# Fitting a nanobody to the signal recognition particle 19 kDa protein

The surface covered by this nanobody consists of one face of a helix, a short stretch of strand and the adjoining loops. It belongs to the signal recognition particle 19 kDa protein from Desulfurococcales. All structures and binding outcomes here are computed predictions, untested by experiment.

Target sequence: MSRDYKGRKIVIYPQYIDSTIPRSRGRRIPRNLAVSKPKIEEIIKAANELGLNPQYEESAYPKYWWMKGRVIVDKVGSKLNTLKIIAKKIKDLRK

Starting nanobody: EVQLVESGGGLVQPGGSLTLSCAASGYLSPYHTMAWYRQAPGKKRELVAYIFIESIIYYMDSVKGRFTISRDNAKNSVYLQMNSLRAEDTAVYYCAKTSAYRHNLNEDDFDYWGQGTLVTVSS

In silico complex, binder last:
Amino acid sequence: MSRDYKGRKIVIYPQYIDSTIPRSRGRRIPRNLAVSKPKIEEIIKAANELGLNPQYEESAYPKYWWMKGRVIVDKVGSKLNTLKIIAKKIKDLRK
Amino acid sequence: EVQLVESGGGLVQPGGSLTLSCAASGYLSPYHTMAWYRQAPGKKRELVAYIFIESIIYYMDSVKGRFTISRDNAKNSVYLQMNSLRAEDTAVYYCAKTSAYRHNLNEDDFDYWGQGTLVTVSS
Repeated sequence: MSRDYKGRKIVIYPQYIDSTIPRSRGRRIPRNLAVSKPKIEEIIKAANELGLNPQYEESAYPKYWWMKGRVIVDKVGSKLNTLKIIAKKIKDLRK
Repeated sequence: EVQLVESGGGLVQPGGSLTLSCAASGYLSPYHTMAWYRQAPGKKRELVAYIFIESIIYYMDSVKGRFTISRDNAKNSVYLQMNSLRAEDTAVYYCAKTSAYRHNLNEDDFDYWGQGTLVTVSS
């Protein structure tokens, strides 16, 4: 699934940037750069405003709220960099 | 299986307003994208607007600022408020549904379609 977007795009699950999730449970950026309980809607809005052409794919396991779906975006530099700028944009939009 | 039924079409003068409704007979997830398409006589069907969740919305350029799409998930319904109507808005309007979202949705992404409601804008 995630390998289908190798190179030019990345897959973002909400837990990757969720400050309430420990790294062992899937967070991929430092907690202080993450946001609490990010919603799919917020990730898409942030990516749209950043010009990253977001797409949404529904999860095969909808009963797990944190696995309801994923967002695919254009990569900006590294995958880590892309996650950080999206999280920062969500923080800005929440203000 | 979902059935979509449009209503609210009719005859209206230029500058007038209409509200189109689309009722679904089956389950609509907030993560299903709902769209309005329109087809004028002799033309290809074109995307007018879509809505994903309640706040991720697209409008075609010629209707931006005049039309408003919204959804009420409790009523399994999607609406198109059309203001400042012009003769060029005359068309059959179709409601459509897909389980996908992306910035470049096209007609082939939509799995379910209504039968359409006619909007005529004439002086």

Residues are numbered sequentially along each chain, not by an antibody scheme. The target presents I40, E41, I44, K45 and N48 on the helix, Q55 and Y56 on the strand, and P54, E58 and K68 in loops.

In the starting binder, Y31 of CDR1 rests against target I40 and Y56. In CDR2, F52 lies against target I44 and Y56, while I53, S55 and I56 gather around target E41. In CDR3, Y101 spans helix and strand, and R102 and H103 meet target Q55 and N53, respectively.

Each step mutates the binder and compares the variant with the parent sequence, meaning the best design so far.

## Step 1: Y to W at position 31

Consider Y to W at position 31. It is predicted to hurt binding severely. The tyrosine fits against target I40 and Y56, whereas the tryptophan variant has no reliable placement on the target. The larger ring may be too bulky for the site, and Y31 stays.

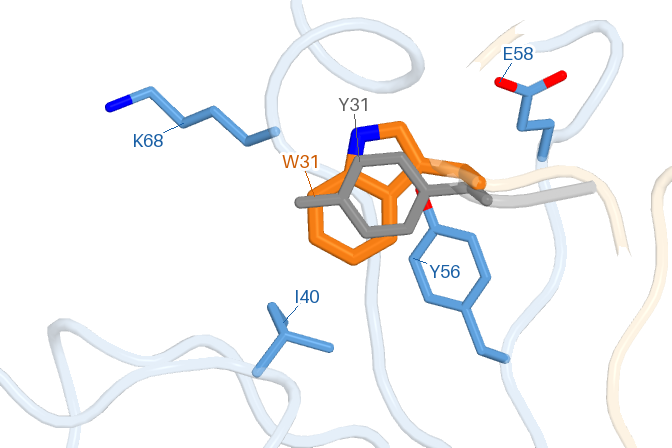
Y to W at position 31 near target I40, Y56, E58 and K68, with the old side chain gray, the new one orange and target residues blue. Each close-up shows one of several predicted models, with close polar atoms joined by dashes; only those that persist from model to model count as bonds in the text.

## Step 2: I to H at position 53

In the variant with I to H at position 53, the predicted interaction is strengthened. Isoleucine only leans on target E41; histidine also hydrogen bonds to it, a plausibly better match for a carboxylate. Elsewhere, binder Y31 gains a hydrogen bond to E41 and binder S99 reaches target E58, while binder I56 loses touch with target K45. H53 enters the parent sequence.

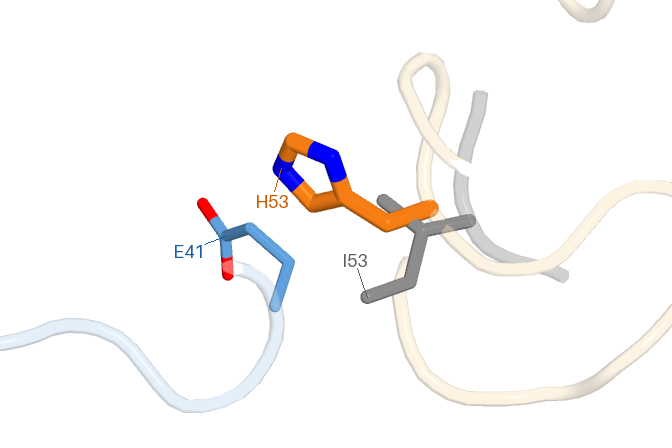
I to H at position 53, beside target E41.

## Step 3: F to H at position 52

Next is F to H at position 52, predicted to bind far more loosely than the parent sequence. Phenylalanine sits on a hydrophobic patch formed by target I40, I44 and Y56. With histidine, no dependable complex emerges, which suggests that a smaller, polar ring suits this patch poorly. F52 is retained.

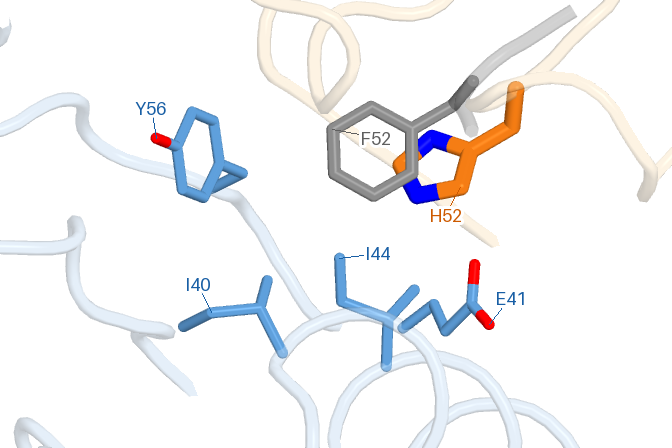
F to H at position 52, with target I40, E41, I44 and Y56.

## Step 4: H to R at position 53

The binder bearing H to R at position 53 is expected to engage the target much less tightly than the parent sequence does. Arginine still touches target E41, but the hydrogen bonds to it from binder positions 53 and 31 disappear, as does the contact of binder S99 with target E58. The long side chain may fit badly despite its complementary charge. H53 stays.

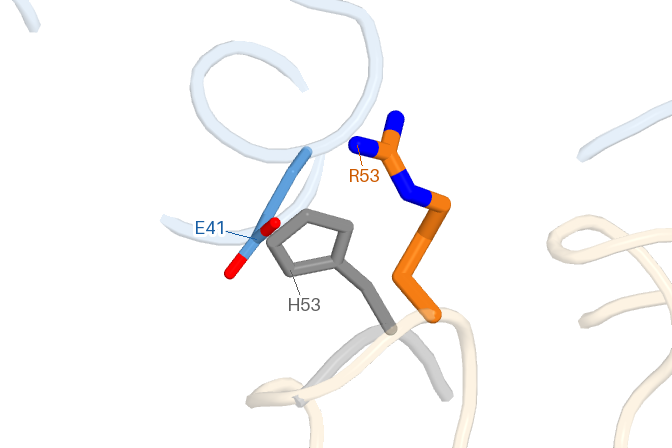
H to R at position 53, beside target E41.

## Step 5: S to A at position 99

Versus the parent sequence, S to A at position 99 is predicted to bind about equally well. This CDR3 serine lies against target E58, while alanine only grazes target Y56 and E58. The serine contact therefore seems to contribute little. The mutation is not kept.

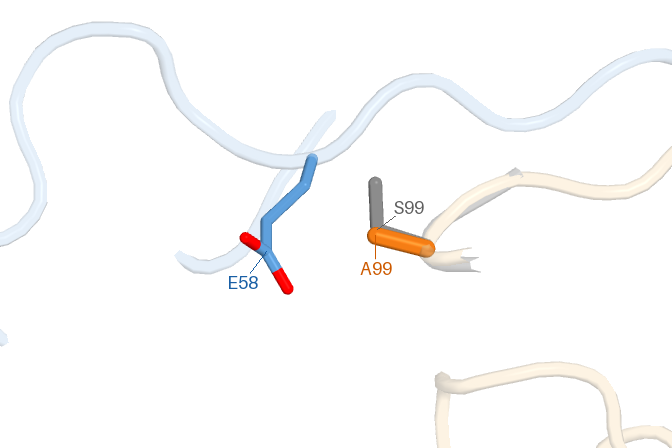
S to A at position 99, near target E58.

## Step 6: H to D at position 53

Take H to D at position 53. It greatly harms predicted binding. Histidine hydrogen bonds to target E41, whereas aspartate would set one negative charge beside another. Repulsion may explain why the variant finds no convincing binding position. The parent sequence stands.

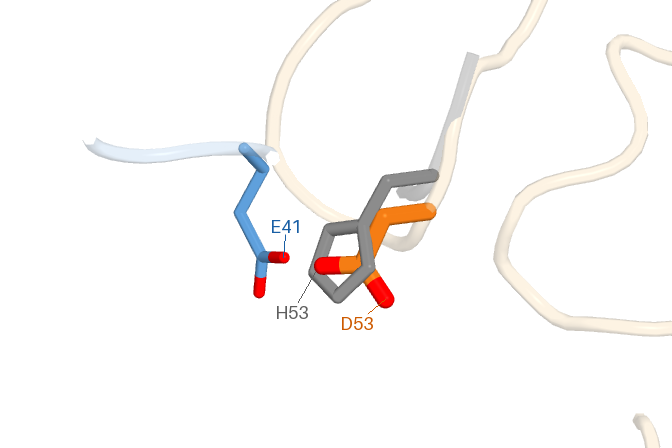
H to D at position 53, next to target E41.

## Step 7: Y to R at position 101

With Y to R at position 101, the modelled interaction is greatly weakened. The tyrosine covers target I44, hydrogen bonds to target N48 and pairs its backbone with that of target Y56. The arginine variant cannot be placed reliably, perhaps because a flexible, charged chain is a poor substitute for a ring on this surface. Y101 remains.

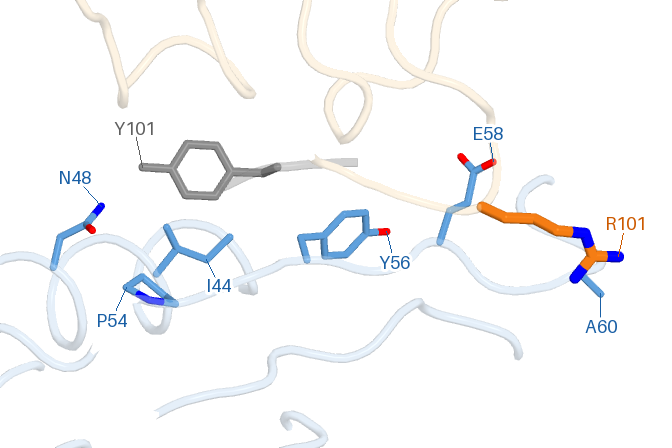
Y to R at position 101, laid onto the earlier design's pose, with target residues including I44, N48 and Y56.

## Step 8: T to Y at position 33

Now comes T to Y at position 33, computed to bind far more loosely than the parent sequence. This CDR1 threonine has no steady contact with the target, yet tyrosine leaves the binding arrangement uncertain. The contacts do not explain the loss. T33 is kept.

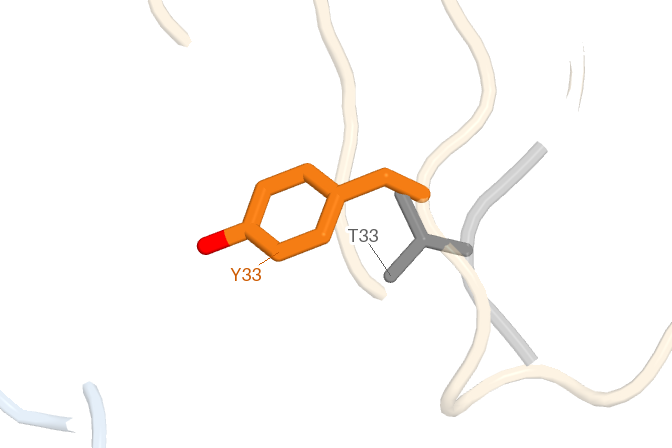
T to Y at position 33, with no target residue close enough to be drawn.

## Step 9: F to I at position 52

The binder carrying F to I at position 52 is predicted to hold the target much less tightly than the parent sequence does. Phenylalanine reaches target I40, I44 and Y56, but isoleucine yields no trustworthy complex. Hydrophobicity alone appears insufficient, and the broad, flat ring may matter too. F52 stays.

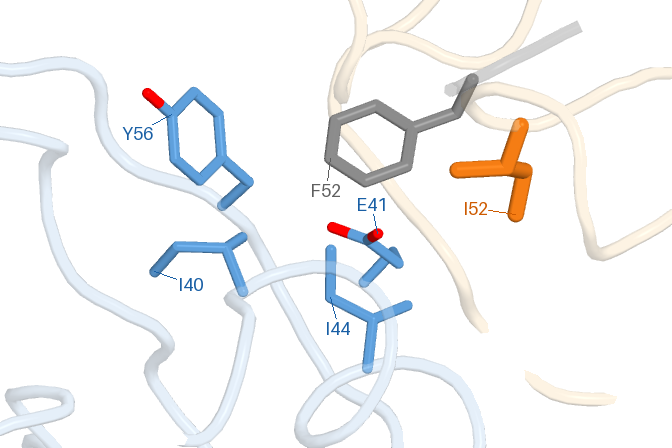
F to I at position 52, among target I40, E41, I44 and Y56.

## Step 10: Y to F at position 101

Compared with the parent sequence, Y to F at position 101 is predicted to bind worse. Phenylalanine preserves the contact with target I44 and the backbone bond to target Y56, but lacks the hydroxyl that bonds to target N48. That hydrogen bond thus appears useful, and tyrosine is retained.

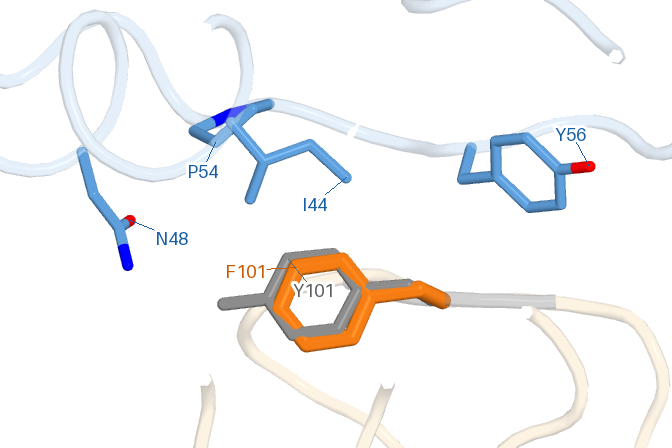
Y to F at position 101, with target I44, N48, P54 and Y56.

## Step 11: S to N at position 55

Let's turn to S to N at position 55. It is expected to hurt binding badly. In the current parent sequence, serine only brushes target E41, and asparagine makes similarly faint contact with target K45. Such marginal contacts do not account for so large an effect. S55 remains.

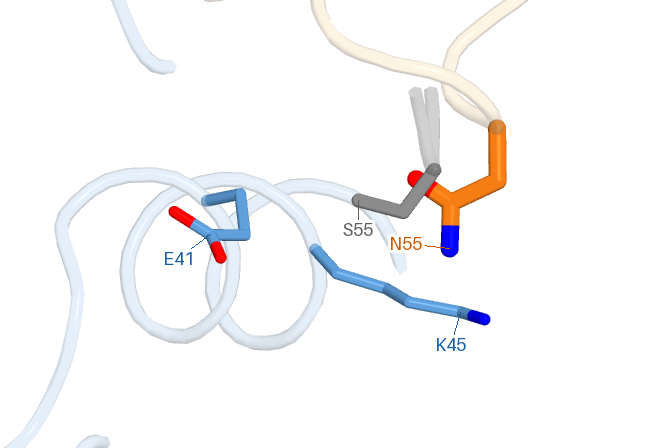
S to N at position 55, near target E41 and K45.

## Step 12: A to T at position 100

In the variant with A to T at position 100, the computed interaction is stronger. This CDR3 alanine scarcely reaches target Y56, whereas threonine hydrogen bonds to that residue's backbone. The added bond probably helps secure the loop along the target strand, next to binder Y101. T100 joins H53 in the parent sequence.

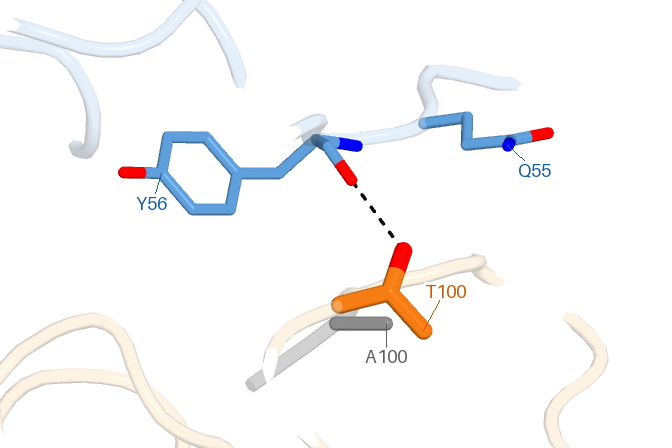
A to T at position 100, alongside target Q55 and Y56.

## Step 13: F to V at position 52

For F to V at position 52, the prediction is far looser binding than with the parent sequence. Valine is probably too short to span target I40, I44 and Y56 as phenylalanine does, and the variant has no well-defined position on the target. The mutation is discarded.

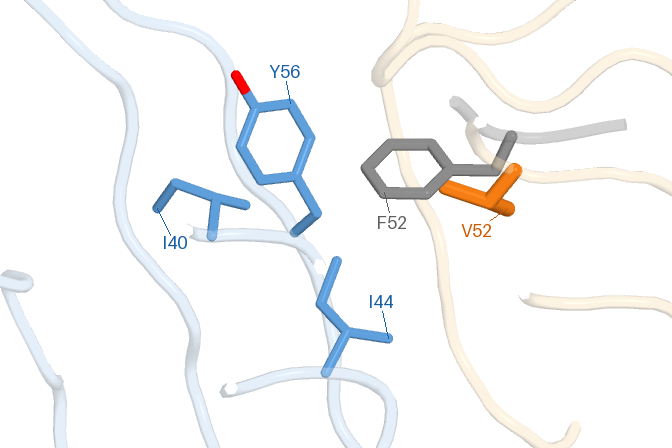
F to V at position 52, facing target I40, I44 and Y56.

## Step 14: Y to M at position 31

The binder bearing Y to M at position 31 is modelled to engage the target much less tightly than the parent sequence does. Methionine still meets target I40 and Y56 but gives up both packing and hydrogen bonding with target E41. Binder Y27, H32 and F52 also lose their respective links to target P62, E58 and I40. The rigid, hydroxyl-tipped ring may help position its neighbours, and Y31 stays.

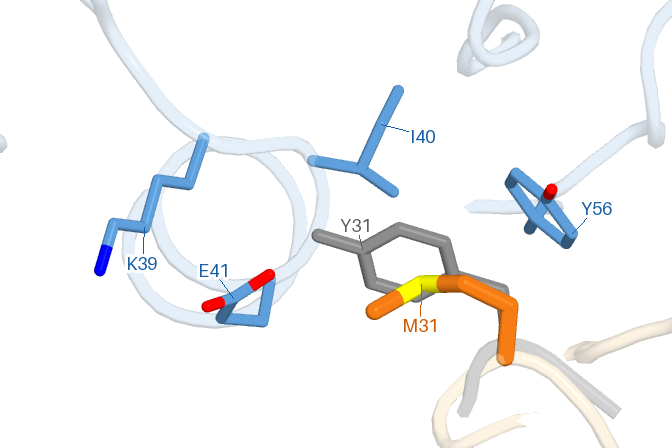
Y to M at position 31, with target K39, I40, E41 and Y56.

## Step 15: H to R at position 103

Versus the parent sequence, H to R at position 103 is predicted to bind better. Histidine touches and hydrogen bonds to target N53; arginine instead lies against target N48 on the helix. Binder Y27 also loses its contact with target P62. The longer reach may help, though the contacts alone do not explain the gain. R103 is carried forward with H53 and T100.

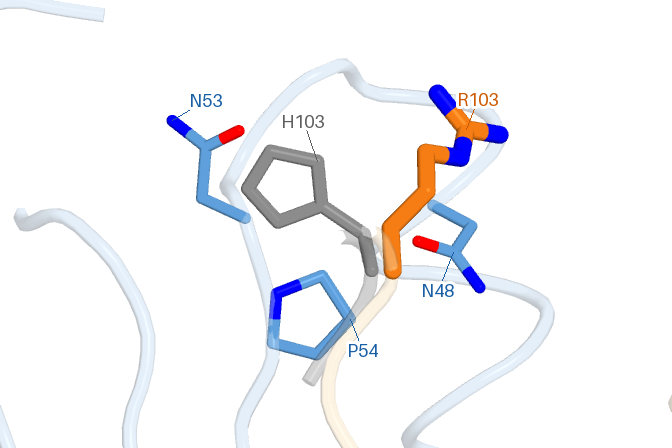
H to R at position 103, near target N48, N53 and P54.

## Step 16: Y to L at position 101

Consider Y to L at position 101. It sharply reduces predicted binding. Leucine touches target I44 and N48 but makes no hydrogen bond to N48, and its backbone pairs with target P54 instead of Y56.

The binder shifts, so that its S99 takes over the backbone bond to target Y56 and its Y27 regains target P62. Meanwhile, binder F52 loses target I40 and Y56, and binder H32 loses its bond to target E58. The aromatic ring seems to keep the interface aligned, and Y101 is retained.

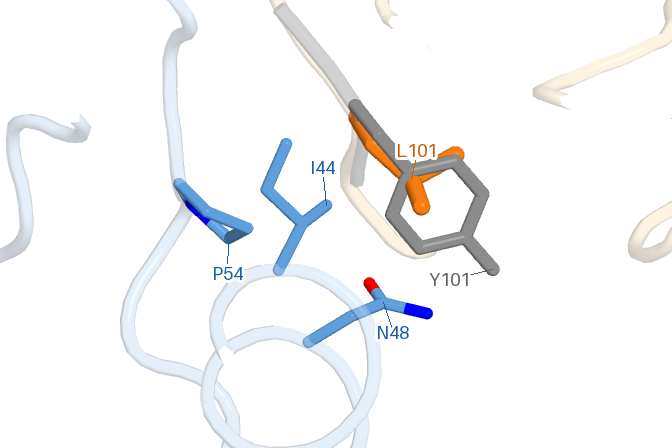
Y to L at position 101, with the old binder laid onto the new pose beside target I44, N48 and P54.

## Step 17: I to R at position 56

With I to R at position 56, the predicted interaction is much weaker. The binder's isoleucine nestles against target E41 and I44, while arginine gives no reliable complex. A long, charged group may be hard to accommodate beside I44, even with a glutamate nearby. Binder I56 stays.

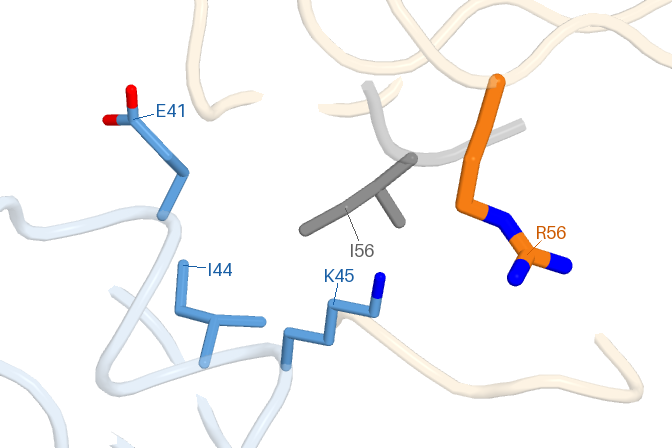
I to R at position 56, with target E41, I44 and K45.

## Step 18: S to N at position 99

Next is S to N at position 99, whose predicted binding is about the same as that of the parent sequence. Asparagine keeps serine's contact with target E58 and adds a hydrogen bond. Together with the alanine variant, this suggests that the side chain here matters little. S99 remains.

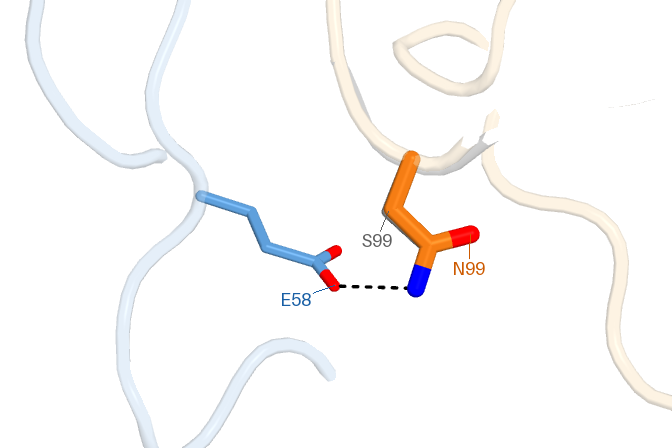
S to N at position 99, beside target E58.

## Step 19: H to R at position 53

The binder bearing H to R at position 53, now alongside T100 and R103, is expected to engage the target far less tightly than the parent sequence does. Arginine replaces histidine's hydrogen bond to target E41 with a salt bridge, and binder S55 gains hydrogen bonds to target E41 and K45. As in step 4, however, binder Y31 loses its bond to E41. The arrangement of H53 and Y31 around this glutamate may be worth more than the new contacts. H53 is kept.

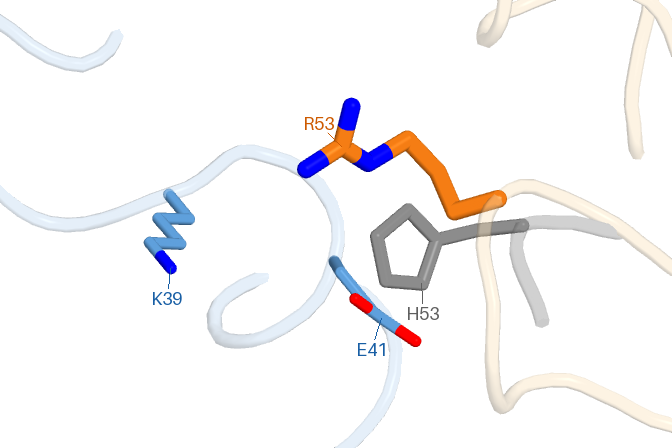
H to R at position 53, near target K39 and E41.

## The resulting design

The best design in the series combines I to H at position 53, A to T at position 100 and H to R at position 103. It is predicted to bind far better than the starting nanobody, and its interface is modelled with confidence.

Final sequence: EVQLVESGGGLVQPGGSLTLSCAASGYLSPYHTMAWYRQAPGKKRELVAYIFHESIIYYMDSVKGRFTISRDNAKNSVYLQMNSLRAEDTAVYYCAKTSTYRRNLNEDDFDYWGQGTLVTVSS

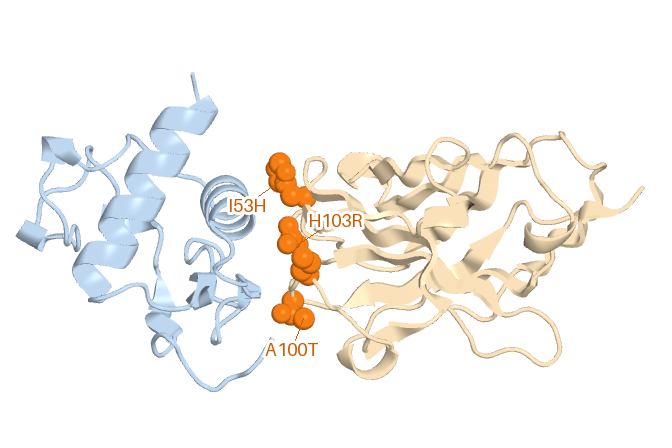
The whole final complex, with the target pale blue, the binder pale orange and the side chains that differ from the start as orange spheres.

## What this target wants from a binder

The predictions favor aromatic rings over the hydrophobic patch of target I40, I44 and Y56. Phenylalanine suits binder position 52, while tyrosine suits positions 31 and 101, where its hydroxyl can reach target E41 and N48, respectively. Binder I56 adds a nonpolar contact against the helix.

Around this core, they favor histidine at binder position 53 to bond with target E41, threonine at 100 to bond with the backbone of target Y56, and arginine at 103 to lie against target N48. Position 99 is tolerant, accepting serine, alanine or asparagine about equally.

The predictions argue against removing a core ring, enlarging Y31 to tryptophan or making F52 polar. They also disfavor arginine or aspartate at binder position 53, arginine at 56, and the larger side chains tried at 33 and 55. On this surface, an extra hydrogen bond or salt bridge does not by itself ensure better predicted binding, and preserving the fit of the aromatic core appears to come first.